Minibinder variants against an actinomycete 2-C-methyl-D-erythritol 2,4-cyclodiphosphate synthase

Target enzyme: MRVGLGVDAHRLEPGVPLVLGLIAFEHPTGLAGHSDGDVVAHAVCDALLAASGGPDIGVLFPSGADEWKGVTGAAMITHVLEWMAGEGAEPVNVHAVIVCESPRIGPHRDAMQEALTRALGAPVSVHATTTDQMGFTGRGEGISCQAVALVEMGG

Starting binder, 80 residues: SDDDDDDDDEDRRERRRLRLRELQEEVLEQAAEALEKLFERFNKDDDDDDGDSGSAFDEEDLAWMYKNTQQLAQAVLESA

Predicted structure:
Amino acid sequence: MRVGLGVDAHRLEPGVPLVLGLIAFEHPTGLAGHSDGDVVAHAVCDALLAASGGPDIGVLFPSGADEWKGVTGAAMITHVLEWMAGEGAEPVNVHAVIVCESPRIGPHRDAMQEALTRALGAPVSVHATTTDQMGFTGRGEGISCQAVALVEMGG
Amino acid sequence: SDDDDDDDDEDRRERRRLRLRELQEEVLEQAAEALEKLFERFNKDDDDDDGDSGSAFDEEDLAWMYKNTQQLAQAVLESA
């Protein structure tokens, strides 16, 4: 088994839709980016790629490529899984923590875990926390996510 | 005869603990590089200030993220 860490963060901007862990939120601000801004899916993908010896998501999903403009977190996970399968790598499990002052993640945690688990084909556990209003996430300026993935390398 | 079974079980538990420690250390080594890249990304994109002004990750943000990494590493290995 091999282990990988993925870390991502995005700034919140007014009028941008918010998607976290494949779940759309009703919220006045959303996460800016060239994709759908799903910081949870991004961290999960980077963790899987790091564990599999692959490139980071910026290499697989270049921001300048029109084909990836607006790509959803679910589509990114599918593409990463296809890349991993070509390398003989399969996900075992993933744990993620979302550092988020607003919105509240708790009411949506089970749906998020179910959506991510379905997309990955392996268990995903999601936890949420705050920094007690410290740092850029505590100031409400952005959301961050960290994920650790276990991967089995086939032979 | 019973002693052999107890020794084998203790040896398996010891090897598992050592393996889990090795994987946890690997994640923490990855954390230093990953968090530094994230820190640089956020601080380089903010040209209006170099300091703690308004939008940058600081060392406290990194400390919280490092703590979360340690907890995640333990959780993923315990649930595997």
């Amino acid at each position: 088994m091999r282990v990988g860490l993925g870390v991502d963060a995005h700034r919140l901007e007014p009028g941008v839709p918010l998607v976290l862990g494949l779940i759309a939120f009703e919220h006045p601000t959303g996460l800016a980016g060239h994709s759908d801004g799903d910081v949870v899916a991004h961290a999960v993908c980077d963790a899987l790629l790091a564990a599999s010896g692959g490139p980071d998501i910026g290499v697989l999903f270049p921001s300048g490529a029109d084909e990836w403009k607006g790509v959803t977190g679910a589509a990114m996970i599918t593409h990463v899984l296809e890349w991993m399968a070509g390398e003989g790598a399969e996900p075992v499990n993933v744990h993620a923590v979302i550092v988020c002052e607003s919105p509240r993640i708790g009411p949506h945690r089970d749906a998020m875990q179910e959506a991510l688990t379905r997309a990955l084909g392996a268990p995903v556990s999601v936890h949420a926390t705050t920094t007690d209003q410290m740092g850029f996430t505590g100031r409400g300026e952005g959301i961050s996510c960290q994920a650790v993935a276990l991967v089995e390398m086939g032979g | 005869s019973d002693d052999d079974d107890d020794d084998d079980d203790e040896d398996r538990r010891e090897r598992r603990r050592l393996r889990l420690r090795e994987l946890q250390e690997e994640v923490l080594e990855q954390a230093a590089e990953a968090l530094e890249k994230l820190f640089e990304r956020f601080n380089k994109d903010d040209d209006d200030d170099d300091g703690d002004s308004g939008s940058a990750f600081d060392e406290e943000d990194l400390a919280w993220m490092y703590k979360n990494t340690q907890q995640l590493a333990q959780a993923v290995l315990e649930s595997a």

The site is a largely hydrophobic face of the target's β-sheet. Binder helix 1 runs along target residues M1 to R11, helix 2 crosses H95, V97, Q146, V148 and L150, and the connecting loop and start of helix 2 meet target M134 to R139. All structures and outcomes here are computed, and none has been tested experimentally. Every change is in the binder, and each mutant is compared with the parent, the best design so far.

Mutant 1. S55G with L77H is predicted to be tolerated. Loop position 55 only grazes the target near R139, with or without a side chain. In helix 2, H77 gives up leucine's faint contact with target L150. Neither original side chain seems to contribute much, and the starting design remains the parent.

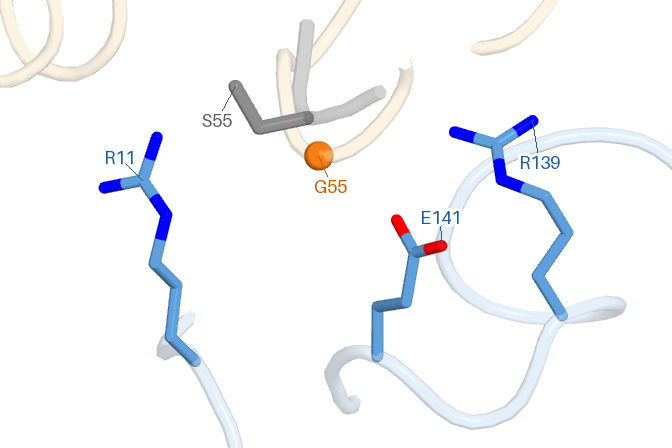
S55G near target R11, R139 and E141, with the old side chain in gray, the new one in orange and target residues in blue. These views use one predicted model apiece and draw its polar contacts as dashes; a bond that most other predictions lack is treated as absent in the text.

Mutant 2. Q30M with L77V leaves predicted binding about the same. In helix 1, Q30 hydrogen-bonds to the backbone of target V3 and L5, whereas methionine lies against V3, G4 and L5. Nonpolar contact may make up for the lost bonds. V77, like leucine, only brushes target L150. The parent stays.

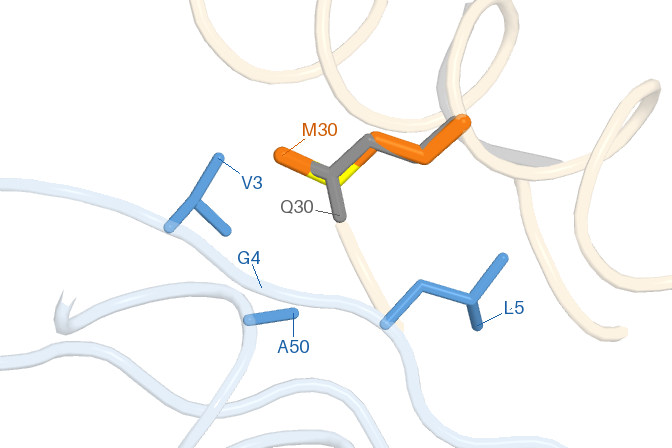
Q30M with target V3, G4, L5 and A50.

Mutant 3. M65Y with A80L is predicted to bind more weakly. In helix 2, Y65 keeps methionine's contacts with target Q146, reaches V99 and hydrogen-bonds to S144, while the terminal L80 settles against target L150. However, binder D61 loses its hold on target G135 and F136, and binder F42 leaves target H10. The larger residues may gain contact at their neighbors' expense. Neither is kept.

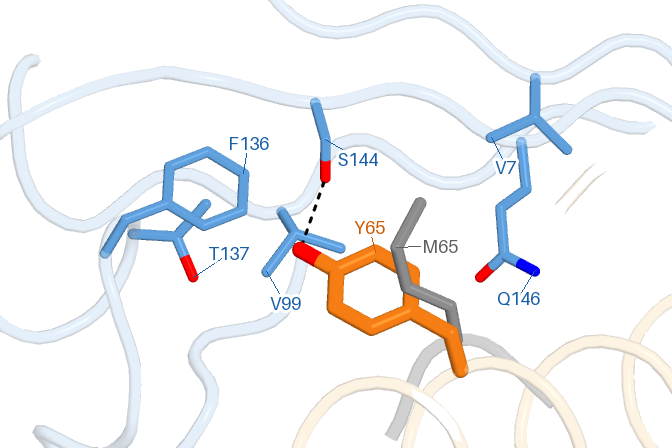
M65Y with target V7, V99, F136, T137, S144 and Q146.

Mutant 4. T69S with A73R is predicted to destabilize the complex severely. In the parent's helix 2, T69 rests on target L5 and hydrogen-bonds to Q146, and A73 sits at the edge of target V148. The mutant cannot be placed reliably, so there are no new contacts to read. Losing a methyl group or putting a charge beside the hydrophobic sheet could each be responsible. The pair is dropped.

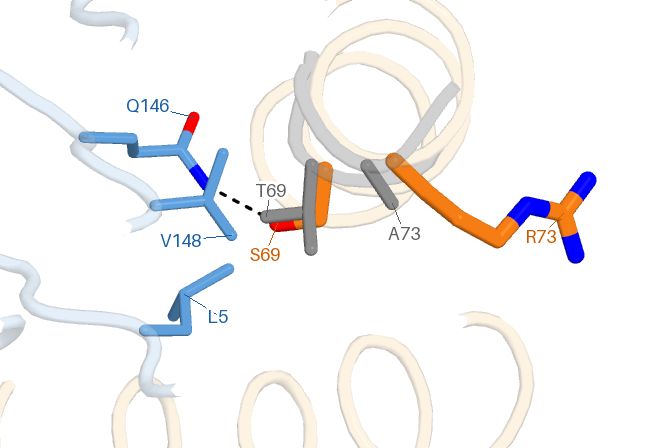
T69S and A73R with target L5, Q146 and V148.

Mutant 5. F42Y with L72A is predicted to bind more tightly. In helix 1, Y42 preserves the aromatic contact with target A9, H10, R11 and F136. In helix 2, L72 spreads over target H95 to V97 and Q146 to V148, while alanine touches only H95 and V148. Binder M65 now reaches target F136 and binder A73 meets target V148, although some hydrogen bonds disappear. A smaller residue may let the helix sit more comfortably, but the two changes are not tested separately. This becomes the parent.

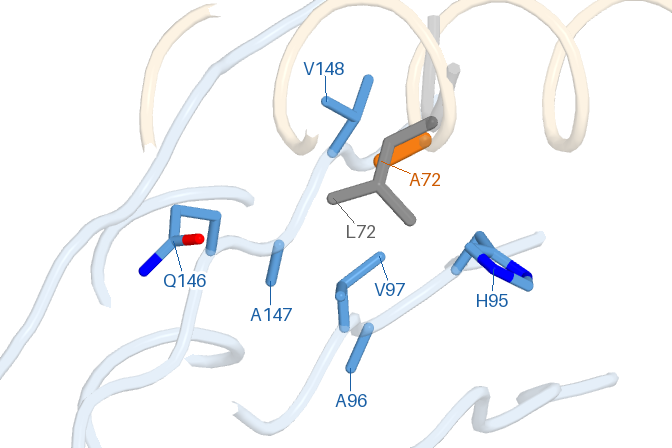
L72A with target H95, A96, V97, Q146, A147 and V148.

Mutant 6. For Q70M with A80V, predicted binding is stronger. Position 70 in helix 2 has no lasting target contact as either residue. V80 rests against target L150, which alanine only skimmed, and binder L77 joins it there. Binder D46 also reaches target R11. Better cover for L150 is a plausible contributor, though L80 made that contact in the unsuccessful mutant 3, and M70 may act indirectly. Both changes carry forward.

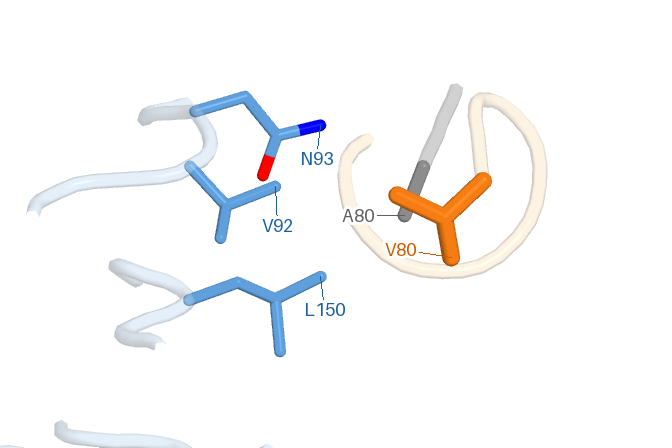
A80V with target V92, N93 and L150.

Mutant 7. S53A with A72G is predicted to be very damaging. Loop position 53 stays clear of the target. G72 retains only a trace of alanine's contact with target H95 and V148, and binder V27 also leaves V148. Glycine is the likelier cause, since it removes the methyl group facing the sheet and tends to loosen a helix. The parent is retained.

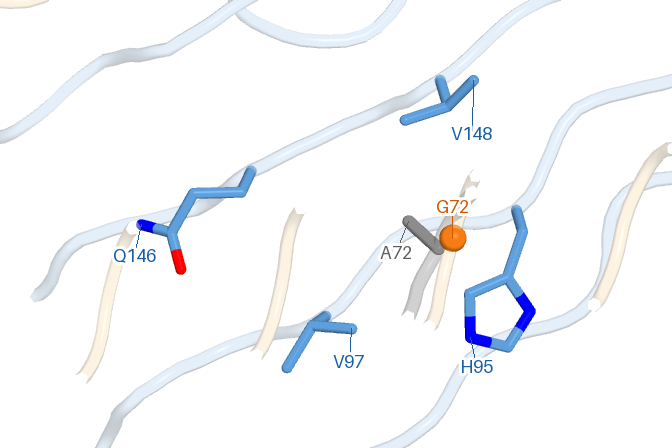
A72G with target H95, V97, Q146 and V148.

Mutant 8. L38N with N68S is predicted to bind far more weakly. In helix 1, L38 covers target V7, D8 and A9, while the polar N38 reaches only V7. In helix 2, S68 still touches target V97 but loses asparagine's hydrogen bond to Q146. Either loss could matter, and a new salt bridge between binder E26 and target R2 evidently does not compensate. Both changes are discarded.

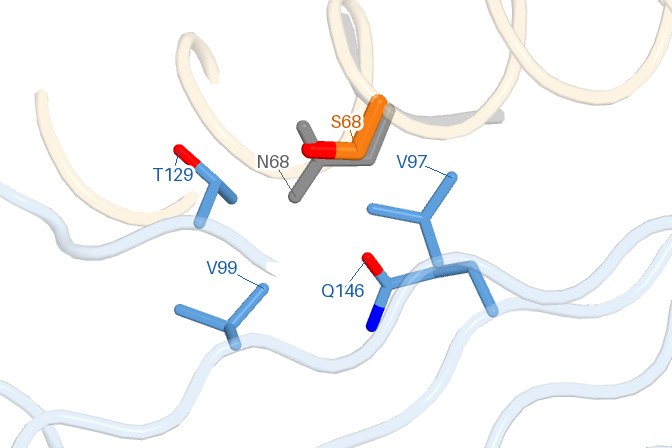
N68S with target V97, V99, T129 and Q146.

Mutant 9. With R41Y and Q71S, predicted binding is much weaker. R41 in helix 1 forms a salt bridge with target D8, and Q71 in helix 2 leans on target H127. Neither replacement holds a target contact, and binder L38 slips off target D8 and A9. The lost charge pair is a likely cause, though it is not isolated. The parent stands.

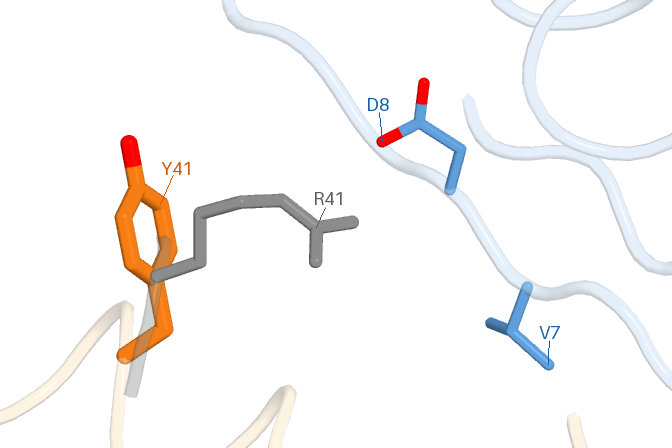
R41Y with target V7 and D8.

Mutant 10. V76W with L77F is predicted to destabilize the complex greatly. Near the end of helix 2, V76 nestles among target N93, V94, H95, V148 and L150. Tryptophan keeps much of this and reaches target V3, but F77 loses target L150 and the binder shifts, pulling its Y42 off target F136. The rings may be too bulky for the original arrangement. Neither is adopted.

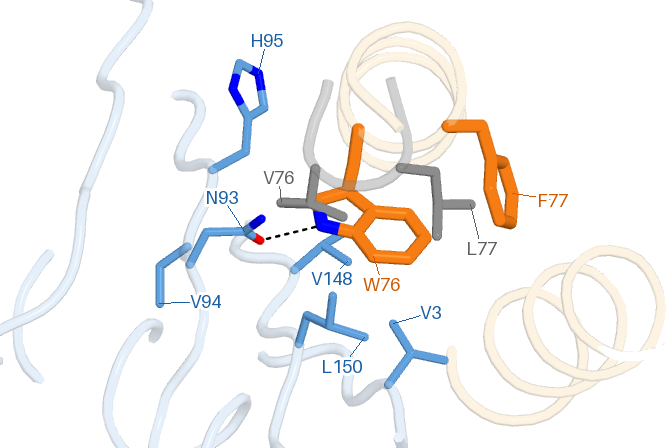
V76W and L77F with target V3, N93, V94, H95, V148 and L150.

Mutant 11. L38N with Y42H is predicted to bind much more weakly. In the parent, these helix 1 residues together cover target V7 to R11 and F136. Both replacements lose touch with the target, the binder moves, and the salt bridge from binder R41 to target D8 breaks. Smaller, more polar side chains appear unable to anchor this stretch. The parent is unchanged.

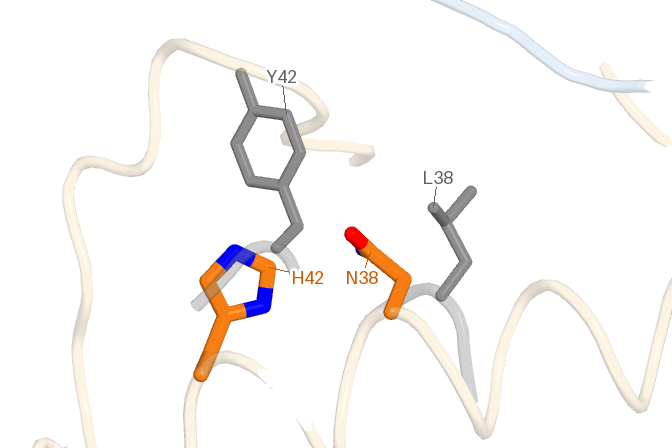
Y42H and L38N, with the old binder overlaid on the new pose and no target residue near enough to draw.

Mutant 12. Y42D with E60R is predicted to be damaging. D42 abandons all of tyrosine's contacts with target A9, H10, R11 and F136, and binder D46 loses its salt bridge to target R11. At the start of helix 2, R60 lies against target M134 just as glutamate does, so the missing ring is the more probable cause. The pair is set aside.

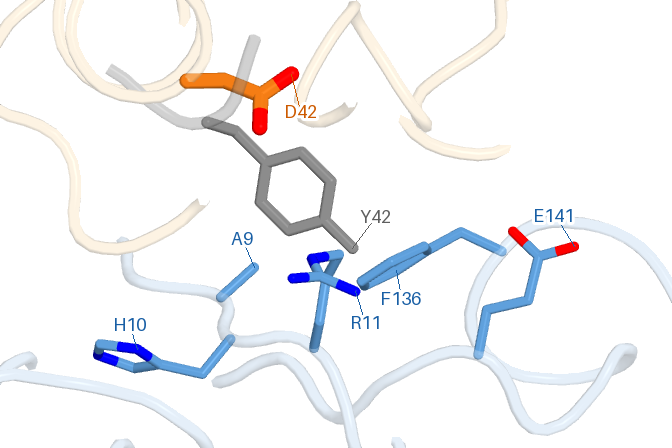
Y42D with target A9, H10, R11, F136 and E141.

Mutant 13. F57M with E60M is predicted to stabilize the complex. Loop residue 57 still meets target F136, and residue 60 still meets target M134, so the contacts do not explain the gain. Flexible, uncharged methionines may simply suit these nonpolar partners. This mutant becomes the parent.

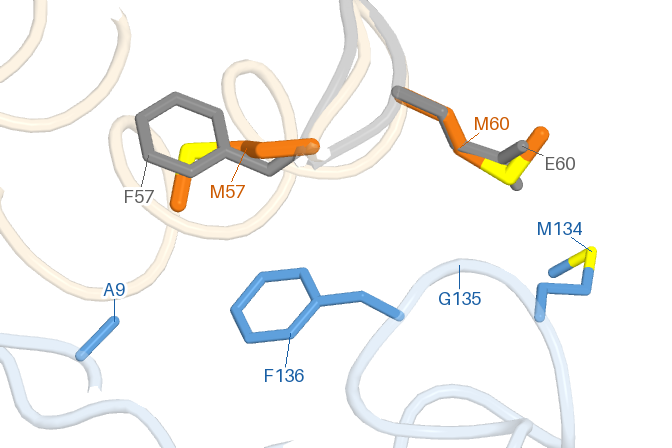
F57M and E60M with target A9, M134, G135 and F136.

Mutant 14. A34K with A73L makes no appreciable difference to predicted binding. In helix 1, A34 just skims target L5 and V7, while lysine hydrogen-bonds to the L5 backbone and forms a salt bridge with the target's D46. L73 engages target V148 more fully than alanine, but binder V27 loses that contact, perhaps an even trade. The parent stays.

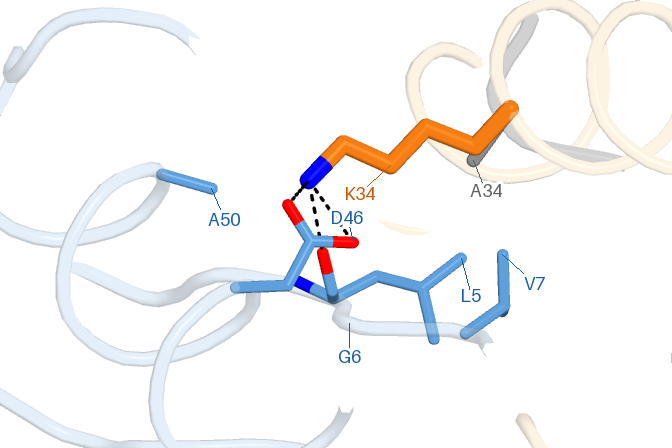
A34K with target L5, G6, V7, D46 and A50.

Mutant 15. E26Y with N68Q is predicted to be highly damaging. Position 26 in helix 1 keeps its contact with target V3, though nearby binder Q30 loses its hydrogen bonds to the target backbone. The longer Q68 touches target V97 and T129 but no longer bonds to Q146. Serine also lost this bond, which suggests asparagine has the right reach, although both variants come with a second change. Neither change is kept.

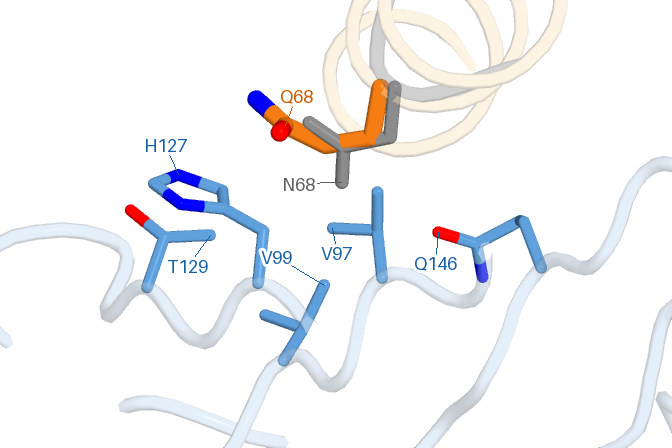
N68Q with target V97, V99, H127, T129 and Q146.

Mutant 16. Predicted binding is far weaker for L38W with Y42E. W38 touches only target V7, giving up D8 and A9, and E42 makes no stable target contact. The salt bridge from binder R41 to target D8 goes too. Extra hydrophobic bulk at 38 apparently cannot rescue a helix lacking its large ring at 42. The parent is retained.

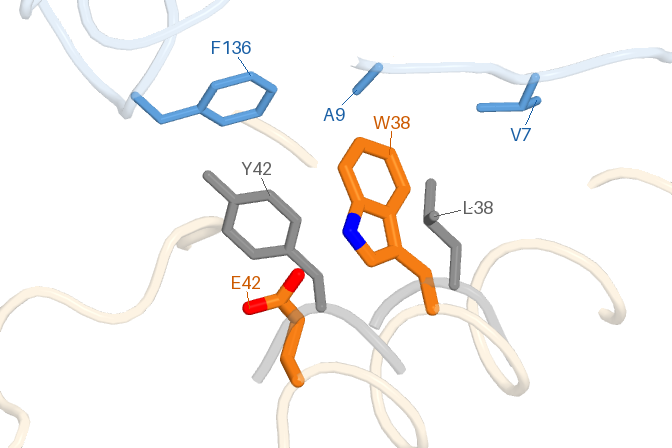
Y42E and L38W with target V7, A9 and F136, the old binder overlaid on the new pose.

Mutant 17. D46Q with A75K is predicted to be tolerated. At the end of binder helix 1, Q46 replaces the salt bridge to target R11 with a hydrogen bond. In helix 2, K75 lies against target H95 as alanine does, and binder K37 gains a salt bridge with target D56. The charge at binder position 46 seems dispensable here, but with no net gain the parent stays.

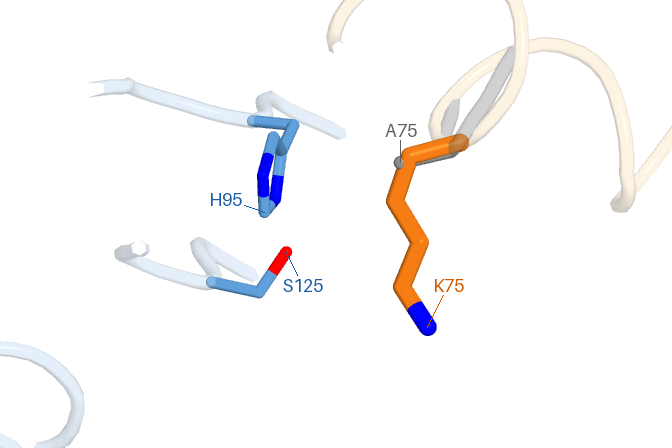
A75K with target H95 and S125.

Mutant 18. A72Q with S79T is predicted to bind far more weakly. T79 keeps serine's hydrogen bond to target N93. Q72 reaches further across the sheet than alanine and adds hydrogen bonds to target H95 and Q146. Meanwhile, binder M65 leaves target F136 and binder N68 leaves target V97. As may be true of leucine, a long side chain at 72 could prop helix 2 out of its preferred position, and burying an amide has its own cost. Both changes are dropped.

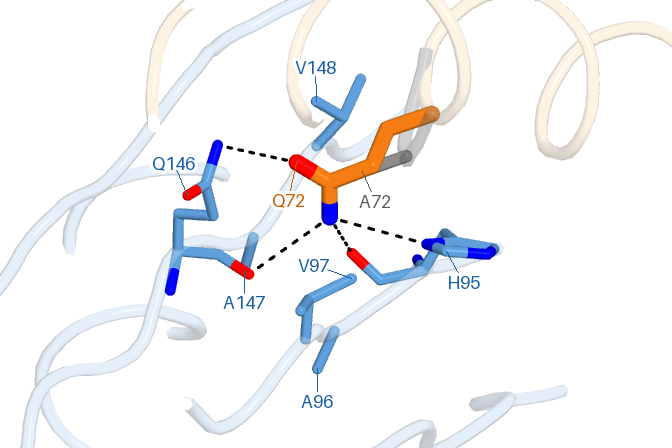
A72Q with target H95, A96, V97, Q146, A147 and V148.

Mutant 19. A34K with D50G leaves predicted binding essentially unchanged. K34 again bonds to the backbone of target L5 and pairs with target D46, while loop position 50 stays away from the target. The energy needed to strip water from these charges may offset their attraction. The parent stands.

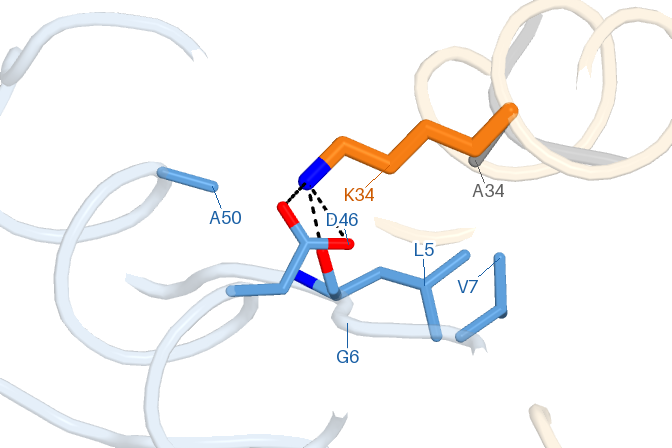
A34K with target L5, G6, V7, D46 and A50.

The best design is mutant 13, carrying F42Y, F57M, E60M, Q70M, L72A and A80V. Its interface is modelled with confidence, and it is predicted to bind far more tightly than the starting design.

Final binder: SDDDDDDDDEDRRERRRLRLRELQEEVLEQAAEALEKLFERYNKDDDDDDGDSGSAMDEMDLAWMYKNTMQAAQAVLESV

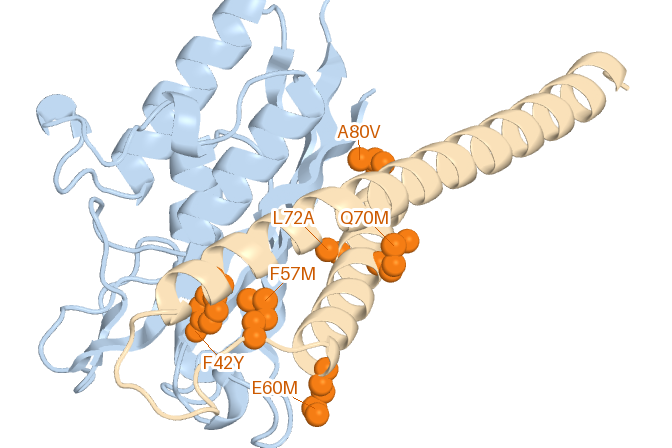
The final complex, with the target in pale blue, the binder in pale orange and side chains that differ from the start as orange spheres.

The predictions favor a binder that covers the hydrophobic sheet with closely fitted side chains and a few well-placed polar ones. Because changes come in pairs, individual preferences remain inferences. In helix 1, the favored set is leucine at 38 over target V7 to A9, arginine at 41 opposite target D8, and tyrosine or phenylalanine at 42 against target A9 to R11 and F136. Methionines at binder 57 and 60 suit target F136 and M134. In helix 2, the models favor keeping M65 against target F136 and Q146, N68 bonded to target Q146, and T69 on target L5. Beyond these, they favor alanine at 72 over target H95 and V148, and compact valines at 76 and 80 around target L150.

The predictions argue against histidine or acidic residues at binder position 42, asparagine or tryptophan at 38, a shorter or longer residue at 68, glycine or glutamine at 72, and large rings at 76 and 77 together. Binder positions 30, 34, 46, 50, 55 and 75 accept the replacements tried without predicted benefit. Added hydrogen bonds and salt bridges are no guarantee of tighter predicted binding, especially when neighboring residues lose their contacts.